Client: The target is a rhodanese-like protein from Alphaproteobacteria, with the sequence MNKTMKDFVAESRQKTQGSVEAANADGLVLDVREAHELDEDGRVPDAVHVPRGFLEAKADVTNEGGEKALHAAHSSGRPVHVLCASGARASLAAATLDEMGYIAQPIEGGLEGWREAGRPVEGGKAGSE

The starting minibinder is NFLLNLPPNAIAVEAARGASEEERRGIGMAYRLAKRIKEELGLSDQEEKKLLITLINIVALEFGSPERKKAAKKGLKAMQ

In silico complex, binder last:
């Protein structure tokens, strides 16, 4: 039987086993969505943006071309709270970061949970209509 | 101990709340060390968590505020 997305998410949750509610996500917010999702749905102020496909390279602390804000969280012990649209990509990303030595948690409910918690979101086709 | 009911990453996140930069750096080191020791020695999940909590309390004794040092002393006694 080939693995499904649910299988990978379940394995990731076994490795990290914890998520964080958006109201309590006080660490470095790492947005792993694709750039067009930020343009369309908005972005979290001050979040670091690294699309999921670049994550391993950008998070590798031995890579001088990596993302400095991530590397700083690694060395300082600052938790990394991972954001995606709904939570699945964030669970996979948090497990990858955990294997790389980060203290990482996916944010429950992704961007939608963030909005429901009343946390700020900028830009997008946000839309009061 | 309530912390033992949490997964290791949540334990580290909770310990880091209100910690100074120096203590938080030590918590990150404790997190990575406990995971490495679990992998190398085949610790159970519960053994890893007990080790992590012990290391975090030691970090707080060395680098924490007076209030955090007091809590760390209680935590170390509870782990004995």
């Amino acid at each position: 039987m080939n693995k499904t997305m649910k299988d990978f998410v379940a394995e990731s949750r076994q490795k990290t086993q914890g998520s964080v509610e958006a109201a309590n996500a006080d660490g470095l917010v790492l947005d792993v969505r694709e750039a067009h999702e930020l343009d369309e749905d908005g972005r979290v102020p001050d979040a670091v943006h690294v699309p999921r496909g670049f994550l391993e390279a950008k998070a590798d602390v031995t890579n001088e071309g990596g993302e400095k804000a991530l590397h700083a969280a690694h060395s300082s012990g600052r938790p990394v709270h991972v954001l995606c649209a709904s939570g699945a990509r964030a669970s996979l990303a948090a497990a990858t970061l955990d294997e790389m030595g980060y203290i990482a948690q996916p944010i429950e409910g992704g961007l939608e949970g963030w909005r429901e918690a009343g946390r700020p979101v900028e830009g997008g086709k946000a839309g009061s209509e | 101990n309530f912390l033992l009911n949490l997964p290791p990453n949540a334990i580290a996140v909770e310990a880091a709340r209100g910690a100074s930069e120096e203590e938080r750096r030590g918590i990150g080191m404790a997190y990575r060390l406990a995971k490495r020791i679990k992998e190398e020695l085949g610790l159970s999940d519960q053994e890893e968590k007990k080790l992590l909590i012990t290391l975090i309390n030691i970090v707080a004794l060395e680098f924490g505020s007076p209030e955090r040092k007091k809590a760390a002393k209680k935590g170390l006694k509870a782990m004995q």

Consultant: Every structure and binding verdict here comes from computation, not measurement.

Client: In the first trial, is the binder variant N9Y+R24K+Y31R+R32H predicted to bind worse than the starting design, our reference?

Consultant: Yes, far worse, with no reliable placement on the target. In the reference, binder N9 hydrogen-bonds to the backbone of target T16, G18 and A104. Binder Y31 bonds to target D98, and binder R32 to the backbone of target H74 and G101, while binder R24 only grazes the surface. Several anchors change together, so no single mutation can be blamed.

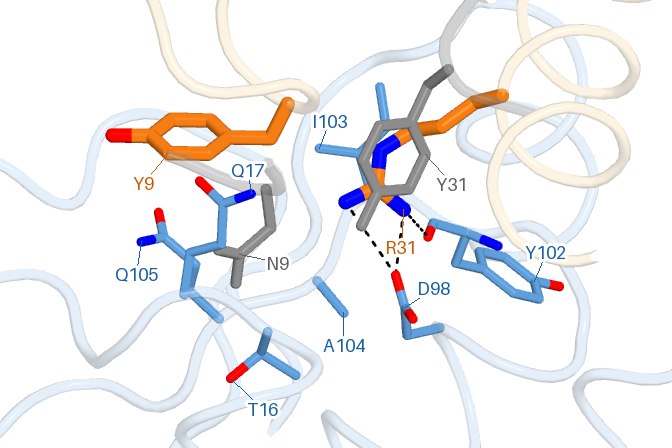
N9Y and Y31R near target T16, A104 and D98, with old side chains gray, new ones orange and target residues blue. Throughout, dashed lines are the polar contacts of just the one model drawn; the description keeps to bonds found in a majority of the models.

Client: If N9R alone were adopted, would it be worth keeping?

Consultant: No, predicted binding declines sharply. The arginine bonds to the backbone of target K15 and A104 but gives up T16 and G18. Binder R17 also loses its salt bridge to target D26. The longer side chain probably fits poorly where the compact asparagine sits.

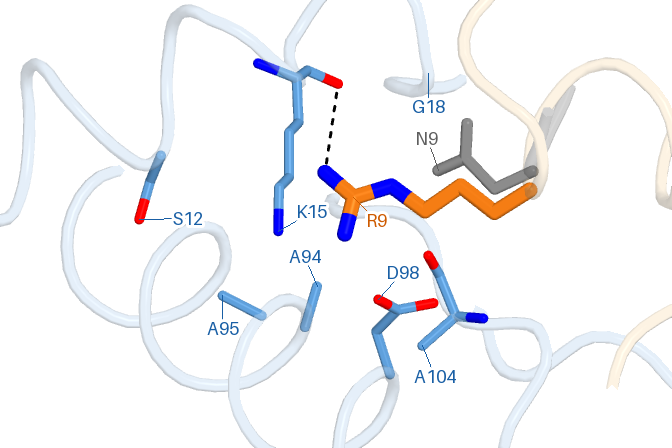
N9R with target K15, G18 and A104.

Client: Would G75A bind the target more weakly than the reference, or more strongly?

Consultant: Probably neither; the predictions are roughly equal. This position in the binder's fourth helix makes no lasting target contact as glycine or alanine. The reference stays.

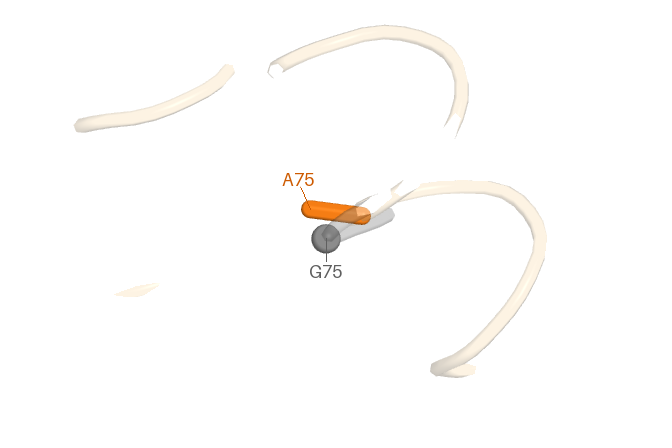
G75A, with no target residue close enough to draw.

Client: Is the N9E variant worse at binding?

Consultant: Yes, it is predicted to be worse. Glutamate rests against target T16 and bonds to the G18 backbone, but the bonds to T16 and A104 disappear. Asparagine's amide both donates and accepts hydrogen bonds, whereas a carboxylate only accepts, which may explain the loss.

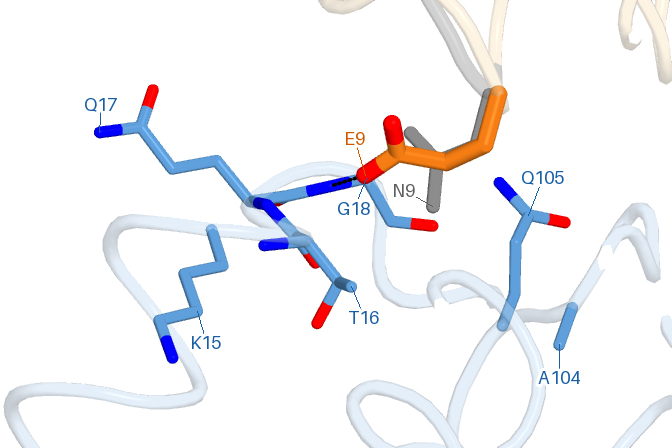
N9E with target T16, G18 and A104.

Client: Would P7L be worth keeping?

Consultant: No, modelled binding declines. Proline and leucine both lie against target Q17, yet binder R32 loses its bond to the target G101 backbone. Proline's rigidity may help set the binder loop leading into the first helix, though the local contacts don't explain the result.

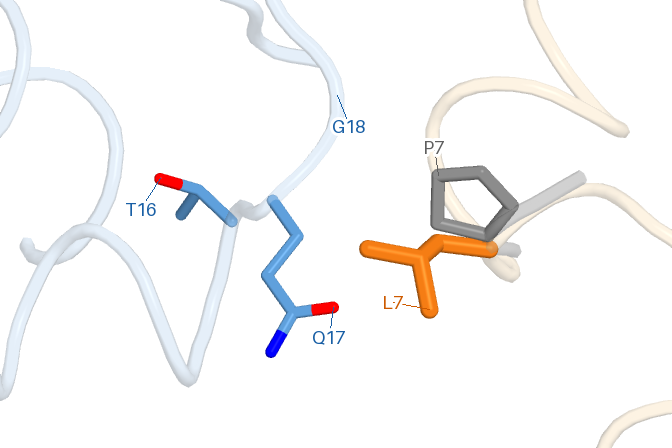
P7L beside target T16, Q17 and G18.

Client: Would N9P+A10M+R32K+K35E bind more weakly or more strongly?

Consultant: Far more weakly, by prediction, and no dependable complex emerges. Binder A10 only brushes target Q105, but the other positions are well engaged. Proline cannot supply N9's side-chain bonds, and lysine has fewer ways to bond than R32. Binder K35 forms a salt bridge with target D98, which glutamate would tend to repel. Any of these could contribute.

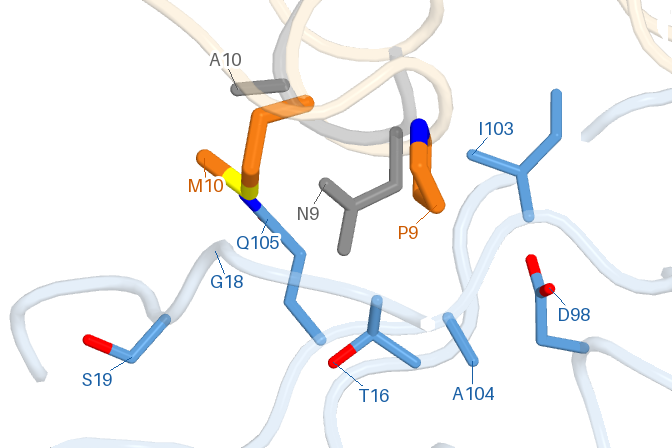
N9P and A10M laid onto the reference pose, near target T16, G18, A104 and Q105.

Client: Is N9T+R24Y+G28S+Y31H worse than the reference?

Consultant: Yes, far worse in the prediction, with no trustworthy pose. Binder R24 and G28 only skim the target around G77. The more obvious risks are altering N9's backbone bonds and Y31's hold on target D98 and I103, but their effects aren't separated here.

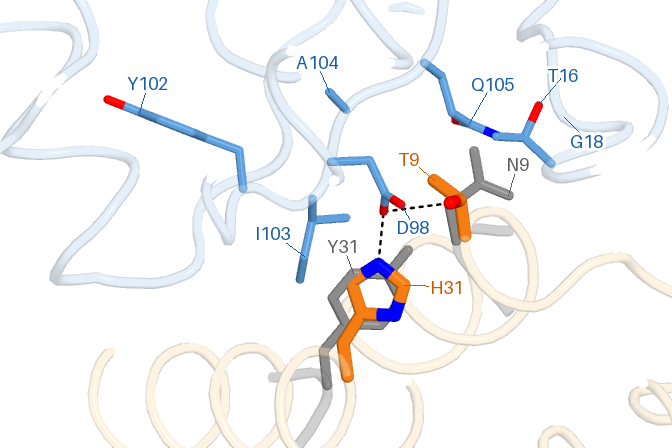
N9T and Y31H near target T16, A104, D98 and I103.

Client: If we adopt R17N, does it help?

Consultant: No, predicted binding declines. From the binder's first helix, arginine reaches the backbone of target N24 and forms a salt bridge with D26. Asparagine keeps no steady contact, presumably because it is short and uncharged.

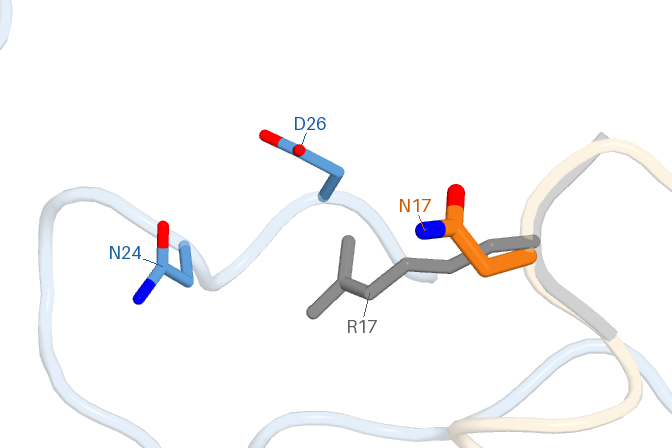
R17N with target N24 and D26.

Client: Would N9T on its own be weaker or stronger?

Consultant: Weaker, most likely. Threonine keeps the bond to the target T16 backbone and leans on Q105, but drops the bonds to G18 and A104. Like arginine and glutamate, it seems unable to tie the target's loop to its strand as fully as asparagine does.

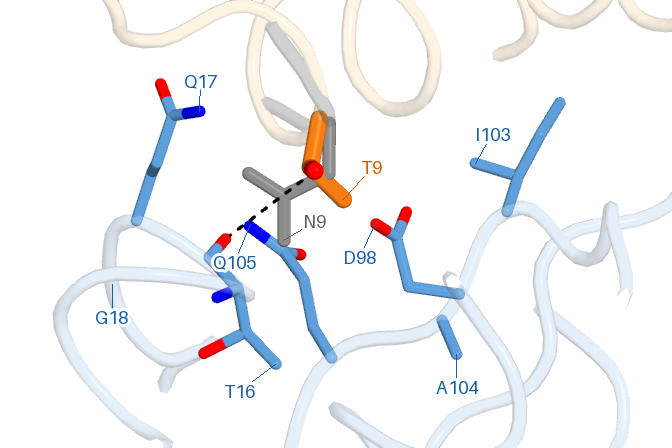
N9T with target T16, G18, A104 and Q105.

Client: Is the V13A variant worse at binding?

Consultant: No, it is predicted to be better. Alanine still sits against target P79 and Q105. Binder A16 now meets target P79 and binder Y31 meets target Y102, although N9 loses its bond to the target T16 backbone. The smaller side chain may let the helices settle differently in this setting. This variant becomes the reference.

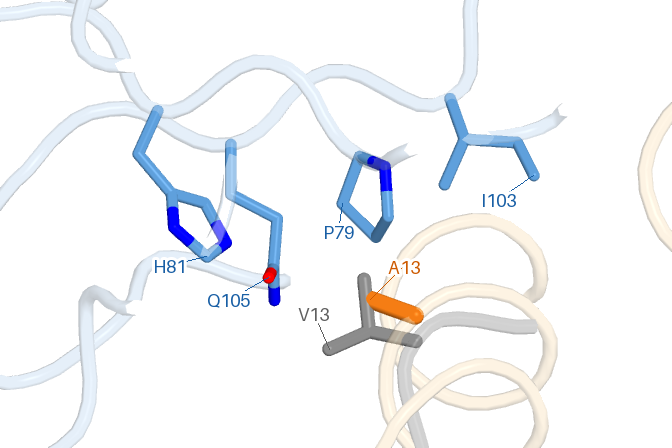
V13A with target P79, I103 and Q105.

Client: Would A10V+R25S+I27V+R32F be worth adding?

Consultant: No, predicted binding falls steeply and the placement becomes unreliable. Binder A10 and I27 make only glancing contact. Binder R25 lies against target S76, with their backbones hydrogen-bonded. Serine could in principle keep that bond, but phenylalanine cannot make R32's side-chain bonds to the target backbone. That makes R32F a suspect, though it isn't isolated.

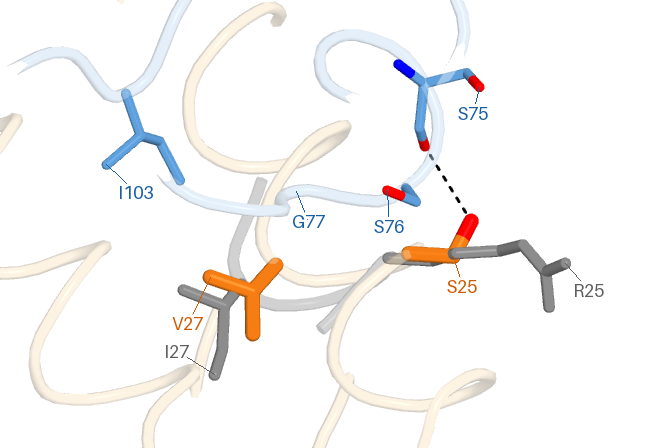
R25S and I27V near target S76, G77 and I103.

Client: Would P7Y+R17T+R24E+G28R bind more weakly or more strongly?

Consultant: Much more weakly, the prediction says, with no convincing complex. The mutations replace binder P7 against target Q17, binder R24 against target G77, and the R17 that pairs with target D26. They also put a long side chain at binder G28, close to target G77 and I103. Lost contacts and crowding are both plausible causes.

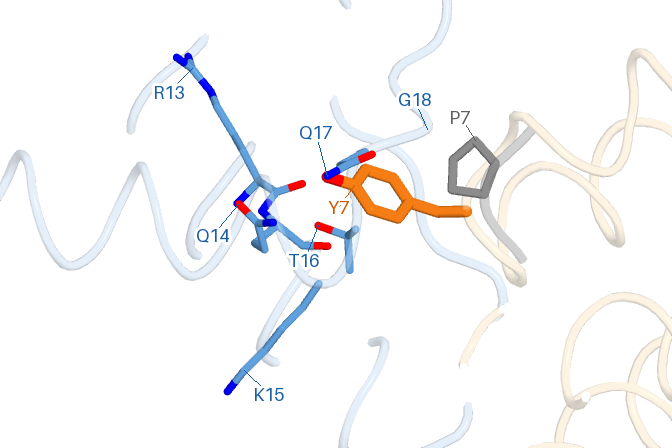
P7Y laid onto the reference pose, near target T16, Q17 and G18.

Client: Is A13W+R24T+Y31W+K35N worse than the reference?

Consultant: Yes, it is expected to bind far worse, and its position on the target is uncertain. Tryptophan may be too bulky against target P79 and Q105. The variant also replaces the arginine beside target G77, and removes both the tyrosine hydroxyl and the lysine charge that engage target D98. Their shares of the loss are unknown.

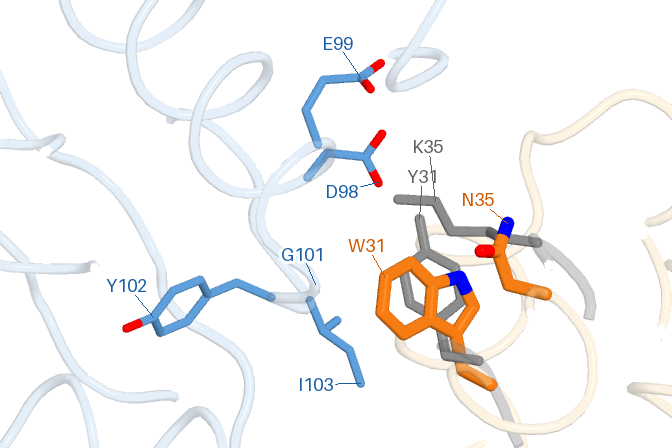
Y31W and K35N near target D98, Y102 and I103.

Client: If A16Y were adopted, would it be worth keeping?

Consultant: Not especially; predicted binding barely changes. Alanine touches only target P79, while the tyrosine spreads across G77, R78 and P79. Meanwhile, binder N9 stops resting on target T16, and binder R24 on target G77. Gains and losses may cancel, and the reference stays.

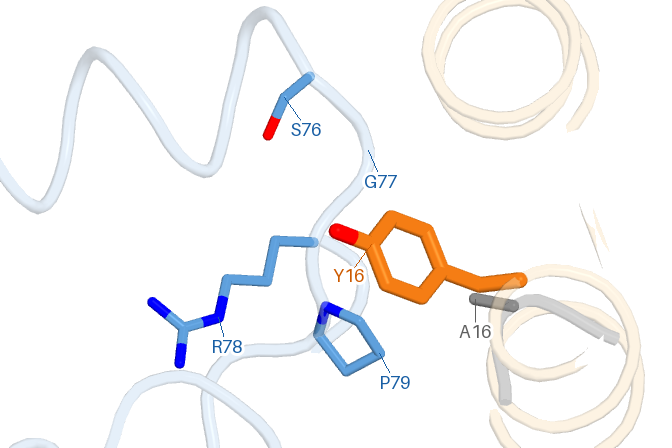
A16Y with target G77, R78 and P79.

Client: Would F2L+A12V+G28Y+Y31W be weaker or stronger?

Consultant: Far weaker, most likely, with no credible pose. Binder F2 has no steady target contact, but binder A12, G28 and Y31 all lie on or near target I103. Enlarging them together may overfill that patch, and tryptophan also lacks the hydroxyl that bonds to target D98.

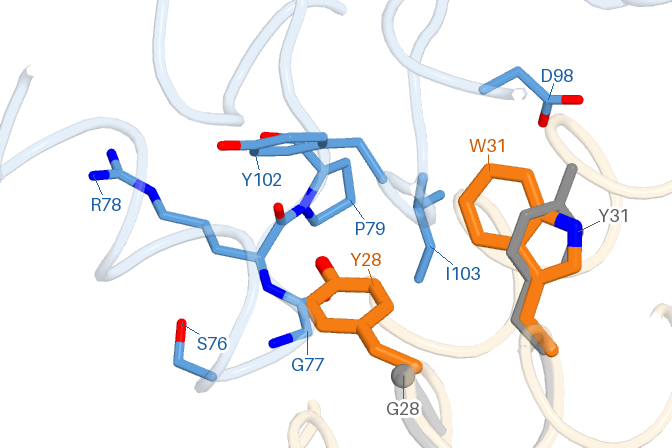
Y31W and G28Y laid onto the reference pose, near target G77, D98 and I103.

Client: Is A13V+A16Y+R36Q+E39R worse at binding?

Consultant: No, it is predicted to be better, and it becomes the reference. The restored valine contacts target P79 and Q105, as alanine does, and the tyrosine covers target G77, R78 and P79. Binder positions 36 and 39 have no lasting target contact before or after. Binder N9 and R24 lose their packing on target T16 and G77 respectively, and binder K35 loses its bond to the target D98 backbone.

A16Y alone is about neutral, and A13V undoes an earlier gain, so context seems to matter. Valine and tyrosine may work together around target P79, or the other mutations may act indirectly. None can take the credit alone.

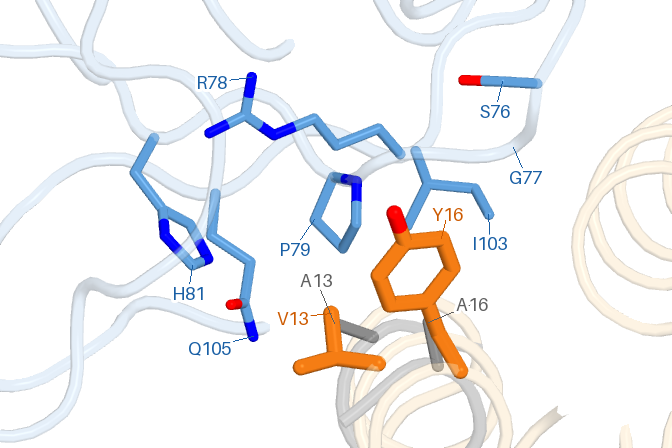
A13V and A16Y with target G77, R78, P79 and Q105.

Client: Would P7E+G28S+E62L+L76M be worth keeping?

Consultant: No, modelled binding drops sharply. Glutamate keeps proline's contacts with target Q17 and G18, serine only grazes the target, and binder positions 62 and 76 remain out of steady contact. The losses appear along the binder's second helix: R25's backbone bond to target S76, Y31's contact with target Y102, and R32's packing on target H74. Serine at 28 might nudge that helix away, but this trial can't establish it.

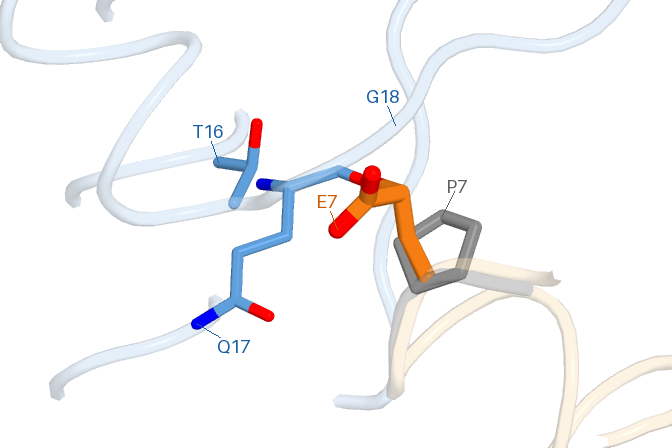
P7E beside target T16, Q17 and G18.

Client: Would A12V alone bind more weakly or more strongly?

Consultant: Far more weakly, by prediction, and the binder no longer has a reliable pose. Alanine sits directly against target I103, apparently with no room for a branched side chain. That could also account for the loss with F2L+A12V+G28Y+Y31W.

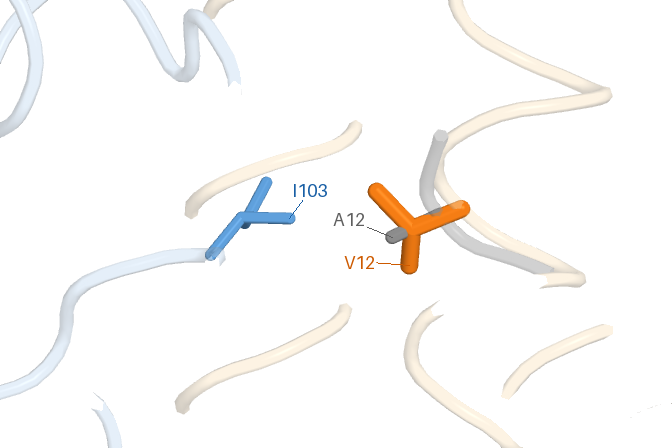
A12V beside target I103.

Client: Which design comes out best overall?

Consultant: The one from the A13V+A16Y+R36Q+E39R trial. With valine back at 13, it differs from the start by A16Y+R36Q+E39R. It is predicted to bind far better than the start, with a confidently modelled interface. Its sequence is NFLLNLPPNAIAVEAYRGASEEERRGIGMAYRLAKQIKRELGLSDQEEKKLLITLINIVALEFGSPERKKAAKKGLKAMQ

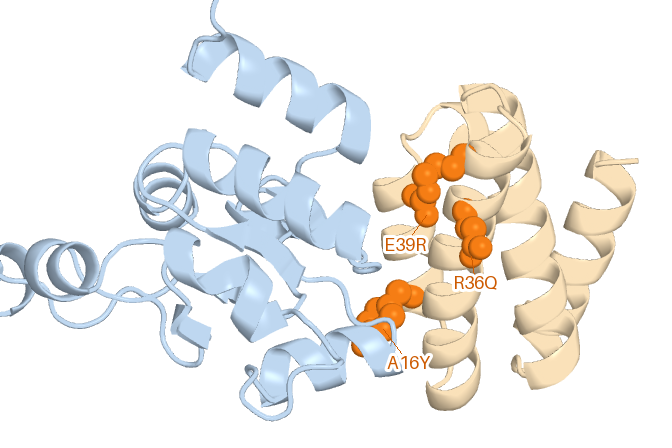
The final complex, with the target pale blue, the binder pale orange and side chains that differ from the start as orange spheres.

Client: So what does this target want from a binder?

Consultant: The predictions favor hydrogen bonds to its exposed backbone, a close fit around target I103 and P79, and positive partners for its aspartates. Single mutations give the firmest evidence. They favor binder N9 for the backbone of target T16, G18 and A104, tiny A12 against target I103, long, positive R17 for target D26, and P7 beside target Q17. Around target P79, binder position 13 suits alanine or valine depending on context, and the best design pairs V13 with Y16.

On the binder's second helix, the best design keeps R25 against target S76, Y31 and K35 on target D98, and R32 on the backbone of target H74 and G101, with glycine at 28. These are only ever changed in groups, so their individual importance is less certain. The predictions argue against replacing N9, P7 or R17, adding bulk at binder position 12, or changing several anchors at once.